Client: The target is a bacterial type II toxin-antitoxin system toxin of the RelE/ParE family.

Target sequence: MNRRRVVFSPEAQADLLDLYEWIADAASPETAMAYIARVEQFISGFEIGAERGGRRDDVRPGLRTIGFERRLTIAFVVGEDVTILRVFYGGRNWEGALGSH

Starting minibinder: MKKLLKKAKKAFKKVMKKMQKHPVSHQDFMRVLLGLAKLVAAAYAYEKKKKKKKKKKKKKKKQ

Consultant: Every structure I describe, and every rise, fall or tie in binding, is computed rather than measured.

Client: Before I put Ala41 to Val on the order sheet, does it hurt predicted binding?

Consultant: No, it's essentially neutral, so the parent sequence stays. On the binder's second helix, Ala41 only grazes the target's Glu30, while valine rests against target Pro29. That small nonpolar contact apparently adds little.

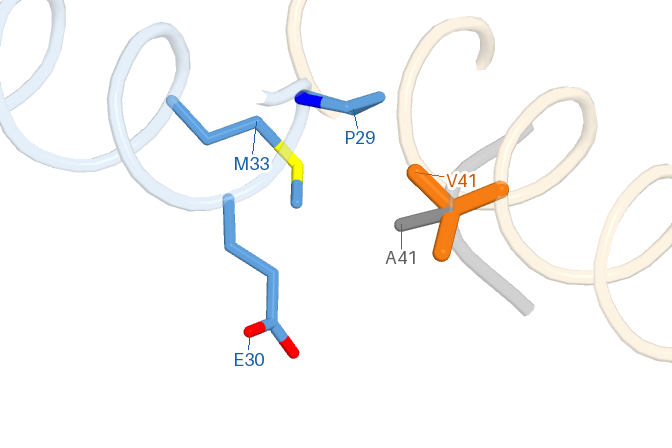
Ala41 to Val near target Pro29, Glu30 and Met33, with the old side chain gray, the new one orange and target residues blue. Throughout, dashed lines are the polar contacts of just the one model drawn; some don't hold up in repeat predictions, and the text doesn't count them.

Client: Does Lys9 to Ser with Pro23 to Ile lose or gain affinity?

Consultant: Neither, by prediction, so both are set aside. In the first helix, Lys9 has no stable partner, whereas serine hydrogen-bonds to target Glu21. In the binder's loop, isoleucine trades proline's contact with target Pro10 for one with Val7. The second helix also picks up target Leu16, Tyr20 and Ala37, yet these additions bring no net benefit.

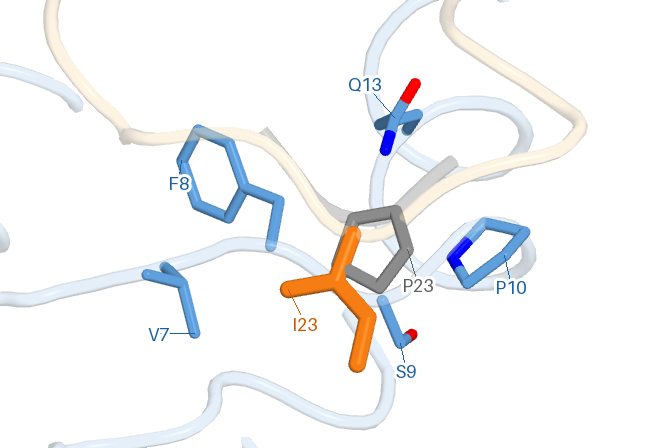
Pro23 to Ile beside target Val7, Phe8 and Pro10.

Client: How should His26 to Leu with Phe29 to Tyr rank against the parent sequence?

Consultant: Level with it in the predictions, and the parent sequence stands. Both sit in the second helix. Leucine keeps histidine's backbone hydrogen bond to target Val6 and its packing against Val6, Phe8, Glu40 and Ser44. It adds Ile43 but cannot hydrogen-bond to Glu40 or Glu47. Tyrosine keeps phenylalanine's place against target Phe8, Gln13 and Leu16, adding a hydrogen bond to the Gln13 backbone. Gains and losses may cancel.

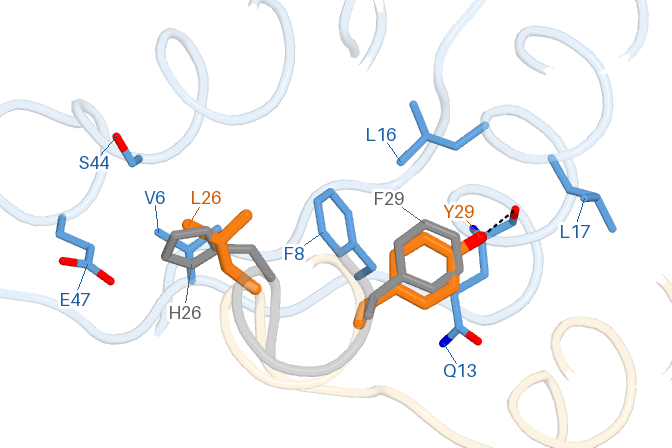
His26 to Leu and Phe29 to Tyr among target Val6, Phe8, Gln13, Leu16 and Glu47.

Client: Should I prioritize Gln20 to Ala?

Consultant: Yes, predicted binding rises, and this becomes the parent sequence. At the end of the first helix, alanine retains glutamine's backbone hydrogen bond and packing with target Gln13, while giving up target Ala14. No new contact explains the gain. Perhaps a small, helix-favoring residue simply fits this spot better.

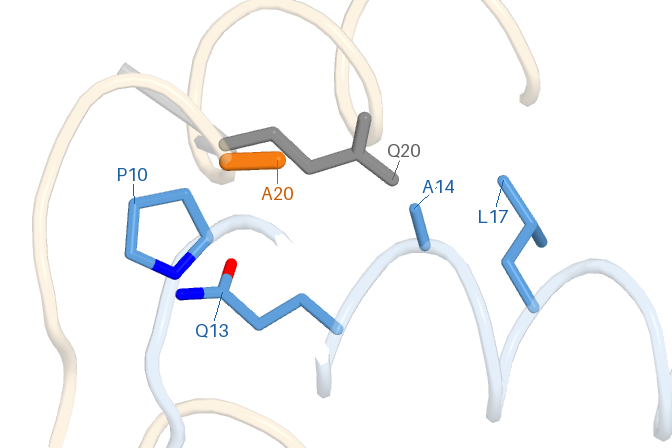
Gln20 to Ala next to target Gln13 and Ala14.

Client: Would you expect Lys21 to Val with Gln27 to Arg to destabilise the complex?

Consultant: Yes, it is likely destabilised, so neither is kept. Binder position 21 only brushes target Pro10 either way. In the second helix, arginine turns glutamine's hydrogen bond with target Glu47 into a salt bridge, but brings positive charge near target Arg3. Binder Leu33 also loses target Met33 and Ile36, and binder Met30 loses target Ala37. Repulsion and looser packing may outweigh the bridge.

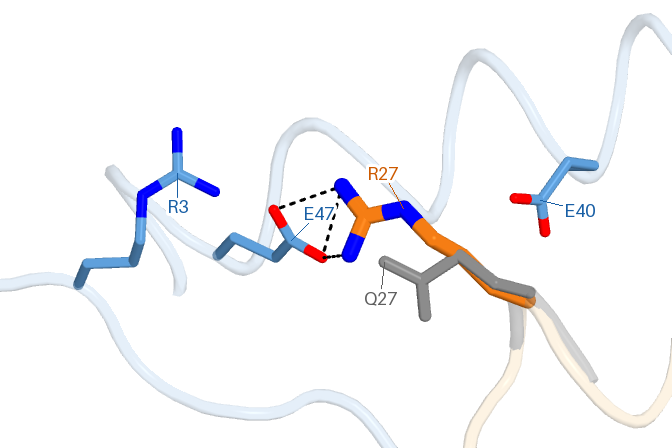
Gln27 to Arg near target Arg3 and Glu47.

Client: Does binding survive Val24 to Trp with Ala37 to Ile intact?

Consultant: No, it is predicted to weaken sharply, and the pair is dropped. In the parent sequence, the loop's Val24 pairs backbone to backbone with target Phe8 and leans on Gln13, while the second helix's Ala37 meets target Tyr20. The variant has no reliably modelled position on the target. Both swaps add bulk, so crowding at either site is plausible.

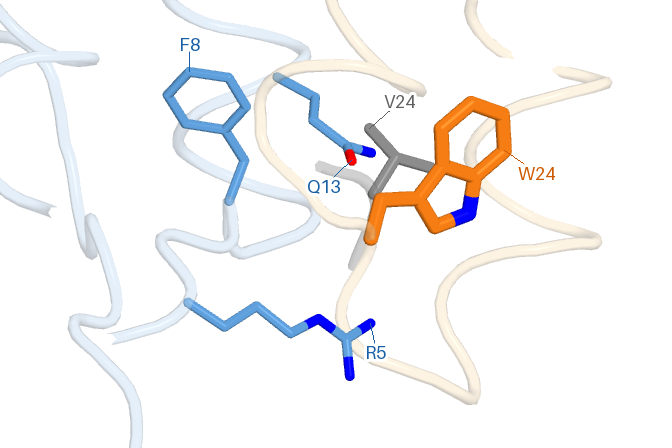
Val24 to Trp by target Phe8 and Gln13.

Client: Before I order Lys13 to Gln with Val24 to Phe, does the pair hurt binding?

Consultant: Yes, predicted binding suffers badly, so the parent sequence holds. Again, the binder cannot be placed with confidence. The first helix's Lys13 hardly reaches target Glu21, which makes Val24 the likelier culprit. An aromatic ring there may disturb the backbone pairing with target Phe8, though this step doesn't isolate it.

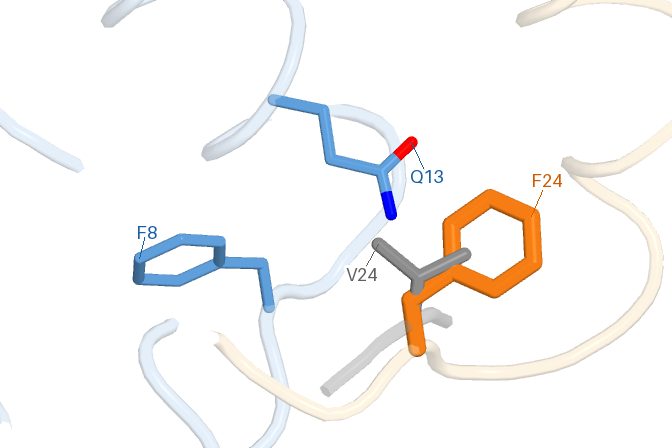
Val24 to Phe alongside target Phe8 and Gln13.

Client: Does Phe12 to Tyr with His26 to Glu gain or lose affinity?

Consultant: It loses predicted affinity and is discarded. Binder Phe12, in the first helix, normally lies against target Leu17 and Tyr20, and His26 hydrogen-bonds to target Glu40 and Glu47. The variant's placement is uncertain, so its contacts are unknown. Glutamate might be repelled by those acidic neighbors, though tyrosine's added hydroxyl could also matter.

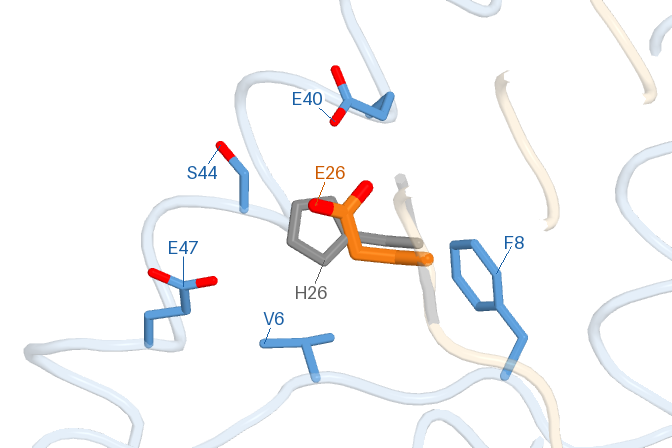
His26 to Glu near target Val6, Phe8, Glu40 and Glu47.

Client: Where should Ala20 to Val rank?

Consultant: Below the parent sequence in predicted binding, so alanine stays. Ala20 sits against target Gln13, but valine yields no dependable binding arrangement. This swap stands alone, so the loss belongs to it. Valine's branched side chain may crowd the target or suit the helix end poorly.

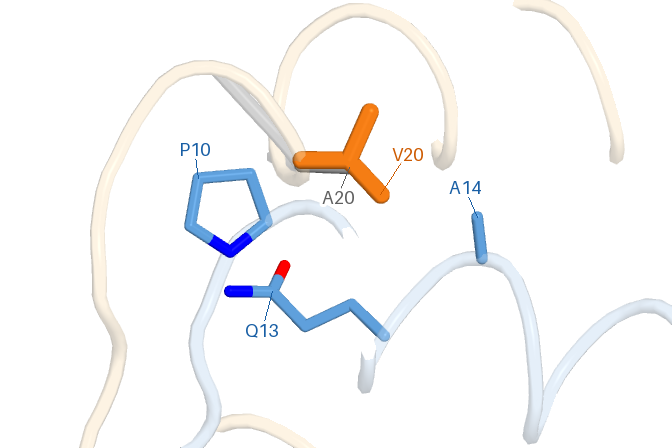
Ala20 to Val beside target Pro10, Gln13 and Ala14.

Client: Should I prioritize Ala20 to Asn with Leu33 to Arg?

Consultant: No, predicted binding falls, and we leave both behind. The modelled arrangement is too uncertain to read. In the parent sequence, the second helix's Leu33 nestles among target Tyr20, Met33 and Ile36, a greasy patch that probably disfavors a charge. Asparagine also replaces the small alanine by target Gln13, so either swap could be responsible.

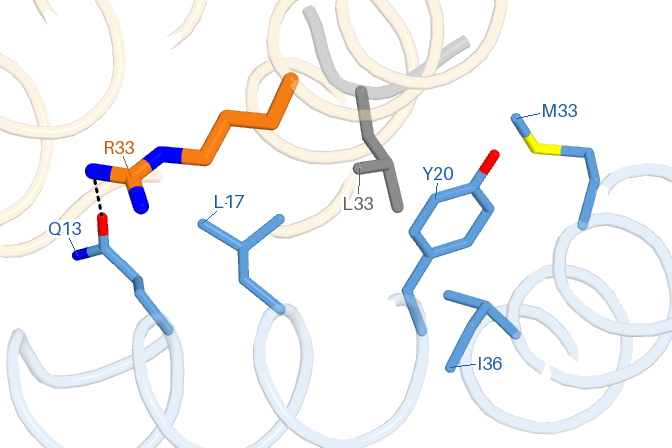
Leu33 to Arg among target Tyr20, Met33 and Ile36.

Client: Would you expect Met30 to Tyr with Leu33 to Phe to destabilise the complex?

Consultant: No, it is predicted to be much more stable, and this is the new parent sequence. In the second helix, tyrosine keeps methionine's contacts with target Ala37 and Glu40 but lets go of Ile36. Phenylalanine meets the same target Tyr20, Met33 and Ile36 as leucine, and binder Ala37 gains target Met33. The partners change little, so the broad rings may fill the space better. Neither swap can take sole credit.

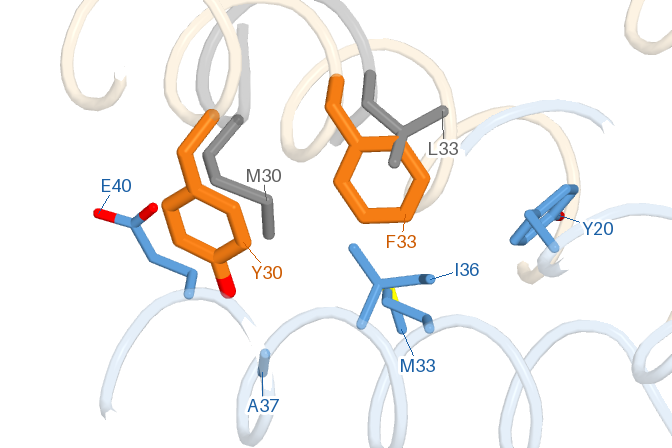
Met30 to Tyr and Leu33 to Phe against target Tyr20, Met33, Ile36, Ala37 and Glu40.

Client: Does binding come through Val24 to Thr with Tyr44 to Leu intact?

Consultant: No, it weakens greatly in the prediction, so neither carries forward. Threonine preserves the backbone pairing with target Phe8, but hydrogen-bonds to Gln13 where valine packed against it. In the second helix, Tyr44 covers target Ser28 and Pro29, while leucine reaches only Pro29, and binder Val40 loses its own contact with that proline. Threonine is about valine's size, so polarity at 24 or thinner packing around 44 seems likelier than crowding.

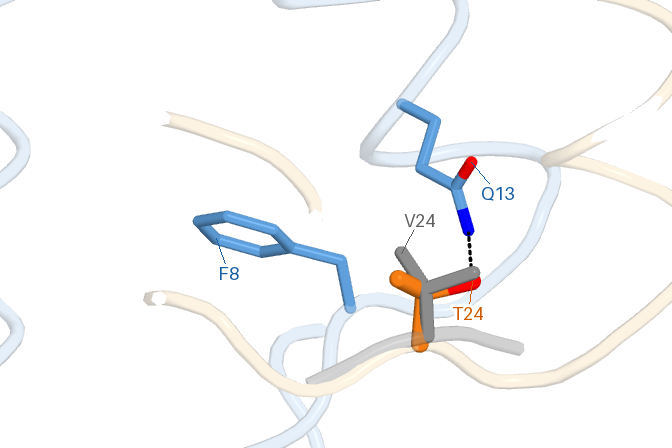
Val24 to Thr next to target Phe8 and Gln13.

Client: Before Ala20 to Tyr with His26 to Arg goes on the order sheet, does it hurt binding?

Consultant: Yes, the predicted loss is large, and the parent sequence is retained. Arginine keeps histidine's backbone bond and packing, and forms salt bridges with target Glu40 and Glu47. Tyrosine touches target Ala14 but forfeits alanine's backbone hydrogen bond and packing with Gln13. That would fit position 20 needing to be small, although arginine may carry a cost of its own.

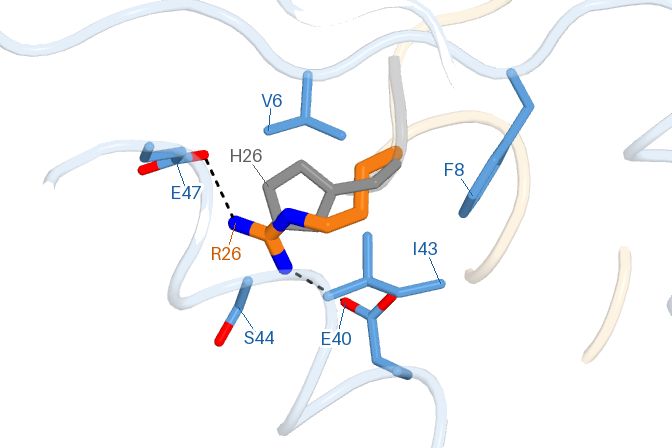
His26 to Arg among target Val6, Phe8, Glu40 and Glu47.

Client: Is affinity lost or gained with Phe29 to Leu and Val40 to Thr?

Consultant: A great deal is lost, by prediction, so both are rejected. Leucine still meets target Phe8 and Gln13 but no longer reaches Leu16, which binder Phe33 now touches. In the second helix, threonine trades valine's contact with target Pro29 for a hydrogen bond to Tyr20. Binder Pro23 also shifts from target Pro10 to Val7. Poorer nonpolar packing at either swapped site could explain the drop.

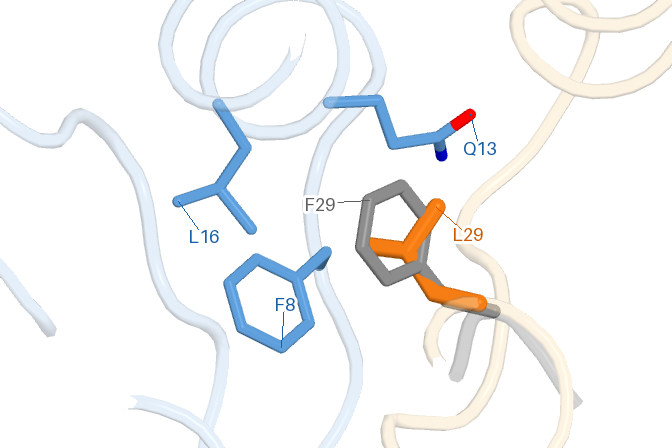
Phe29 to Leu facing target Phe8, Gln13 and Leu16.

Client: How should I rank Lys9 to Arg with Phe12 to Leu?

Consultant: Above the parent sequence in predicted binding, so it takes over that role. Lys9 only skims target Asp25, whereas arginine forms salt bridges with Glu21 and Asp25. Leucine keeps phenylalanine's contact with target Tyr20 but loses Leu17, and binder Phe33 loses target Met33. Charge pairing is the likelier source of the gain, though the swaps are not separated.

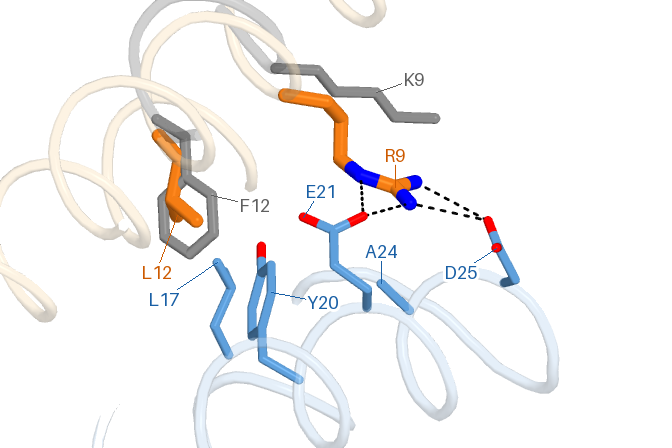
Lys9 to Arg and Phe12 to Leu near target Leu17, Tyr20, Glu21 and Asp25.

Client: Should His22 to Asn with His26 to Trp be a priority?

Consultant: No, modelled binding falls, and the parent sequence is unchanged. In the loop, asparagine preserves His22's backbone hydrogen bond to target Gln13. Tryptophan keeps the bonds to target Val6 and Glu47, but loses Ile43 and both the packing and hydrogen bond with Glu40. The larger ring probably fits less well, though asparagine may contribute.

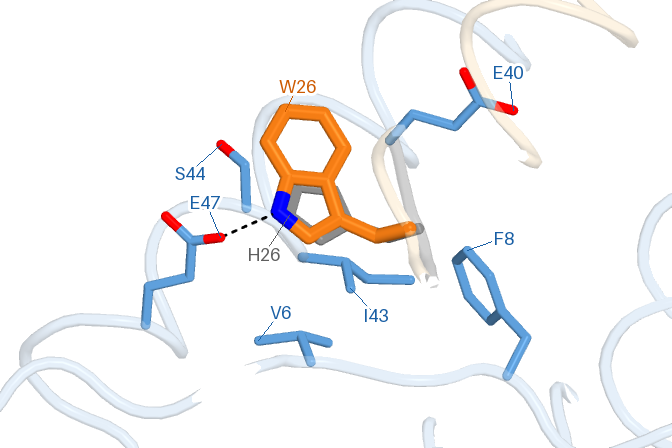
His26 to Trp among target Val6, Glu40, Ile43 and Glu47.

Client: Which design comes out best overall?

Consultant: The one carrying Lys9 to Arg, Phe12 to Leu, Gln20 to Ala, Met30 to Tyr and Leu33 to Phe. It is predicted to bind far better than the start, with a confidently modelled interface.

Final sequence: MKKLLKKARKALKKVMKKMAKHPVSHQDFYRVFLGLAKLVAAAYAYEKKKKKKKKKKKKKKKQ

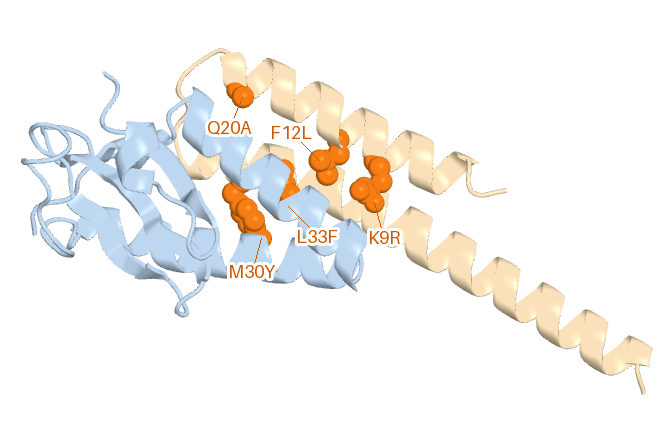
The whole final complex, with the target pale blue, the binder pale orange and side chains that differ from the start as orange spheres.

Client: So what does this target want from a binder?

Consultant: The predictions favor backbone hydrogen bonds from binder positions 24 and 26 to target Phe8 and Val6, and from 20 and 22 to Gln13. They prefer small alanine at 20 and compact, nonpolar valine at 24. Histidine suits 26, where it both packs and hydrogen-bonds, although a design with leucine there holds level.

Along the second helix, they favor aromatic rings: at 29 against target Phe8 and Leu16, at 30 against Ala37 and Glu40, and at 33 against Tyr20 and Ile36. Binder Val40 and Tyr44 cover target Pro29. On the first helix, they favor arginine at 9 facing target Glu21 and Asp25, together with leucine at 12.

They argue against larger residues at 20, bulk or polarity at 24, charge or tryptophan at 26, arginine at 27 or 33, and a smaller side chain at 29. Most of these lessons come from paired swaps, so they remain inferences. Adding a hydrogen bond or salt bridge tends not to pay in these predictions when existing packing is disturbed.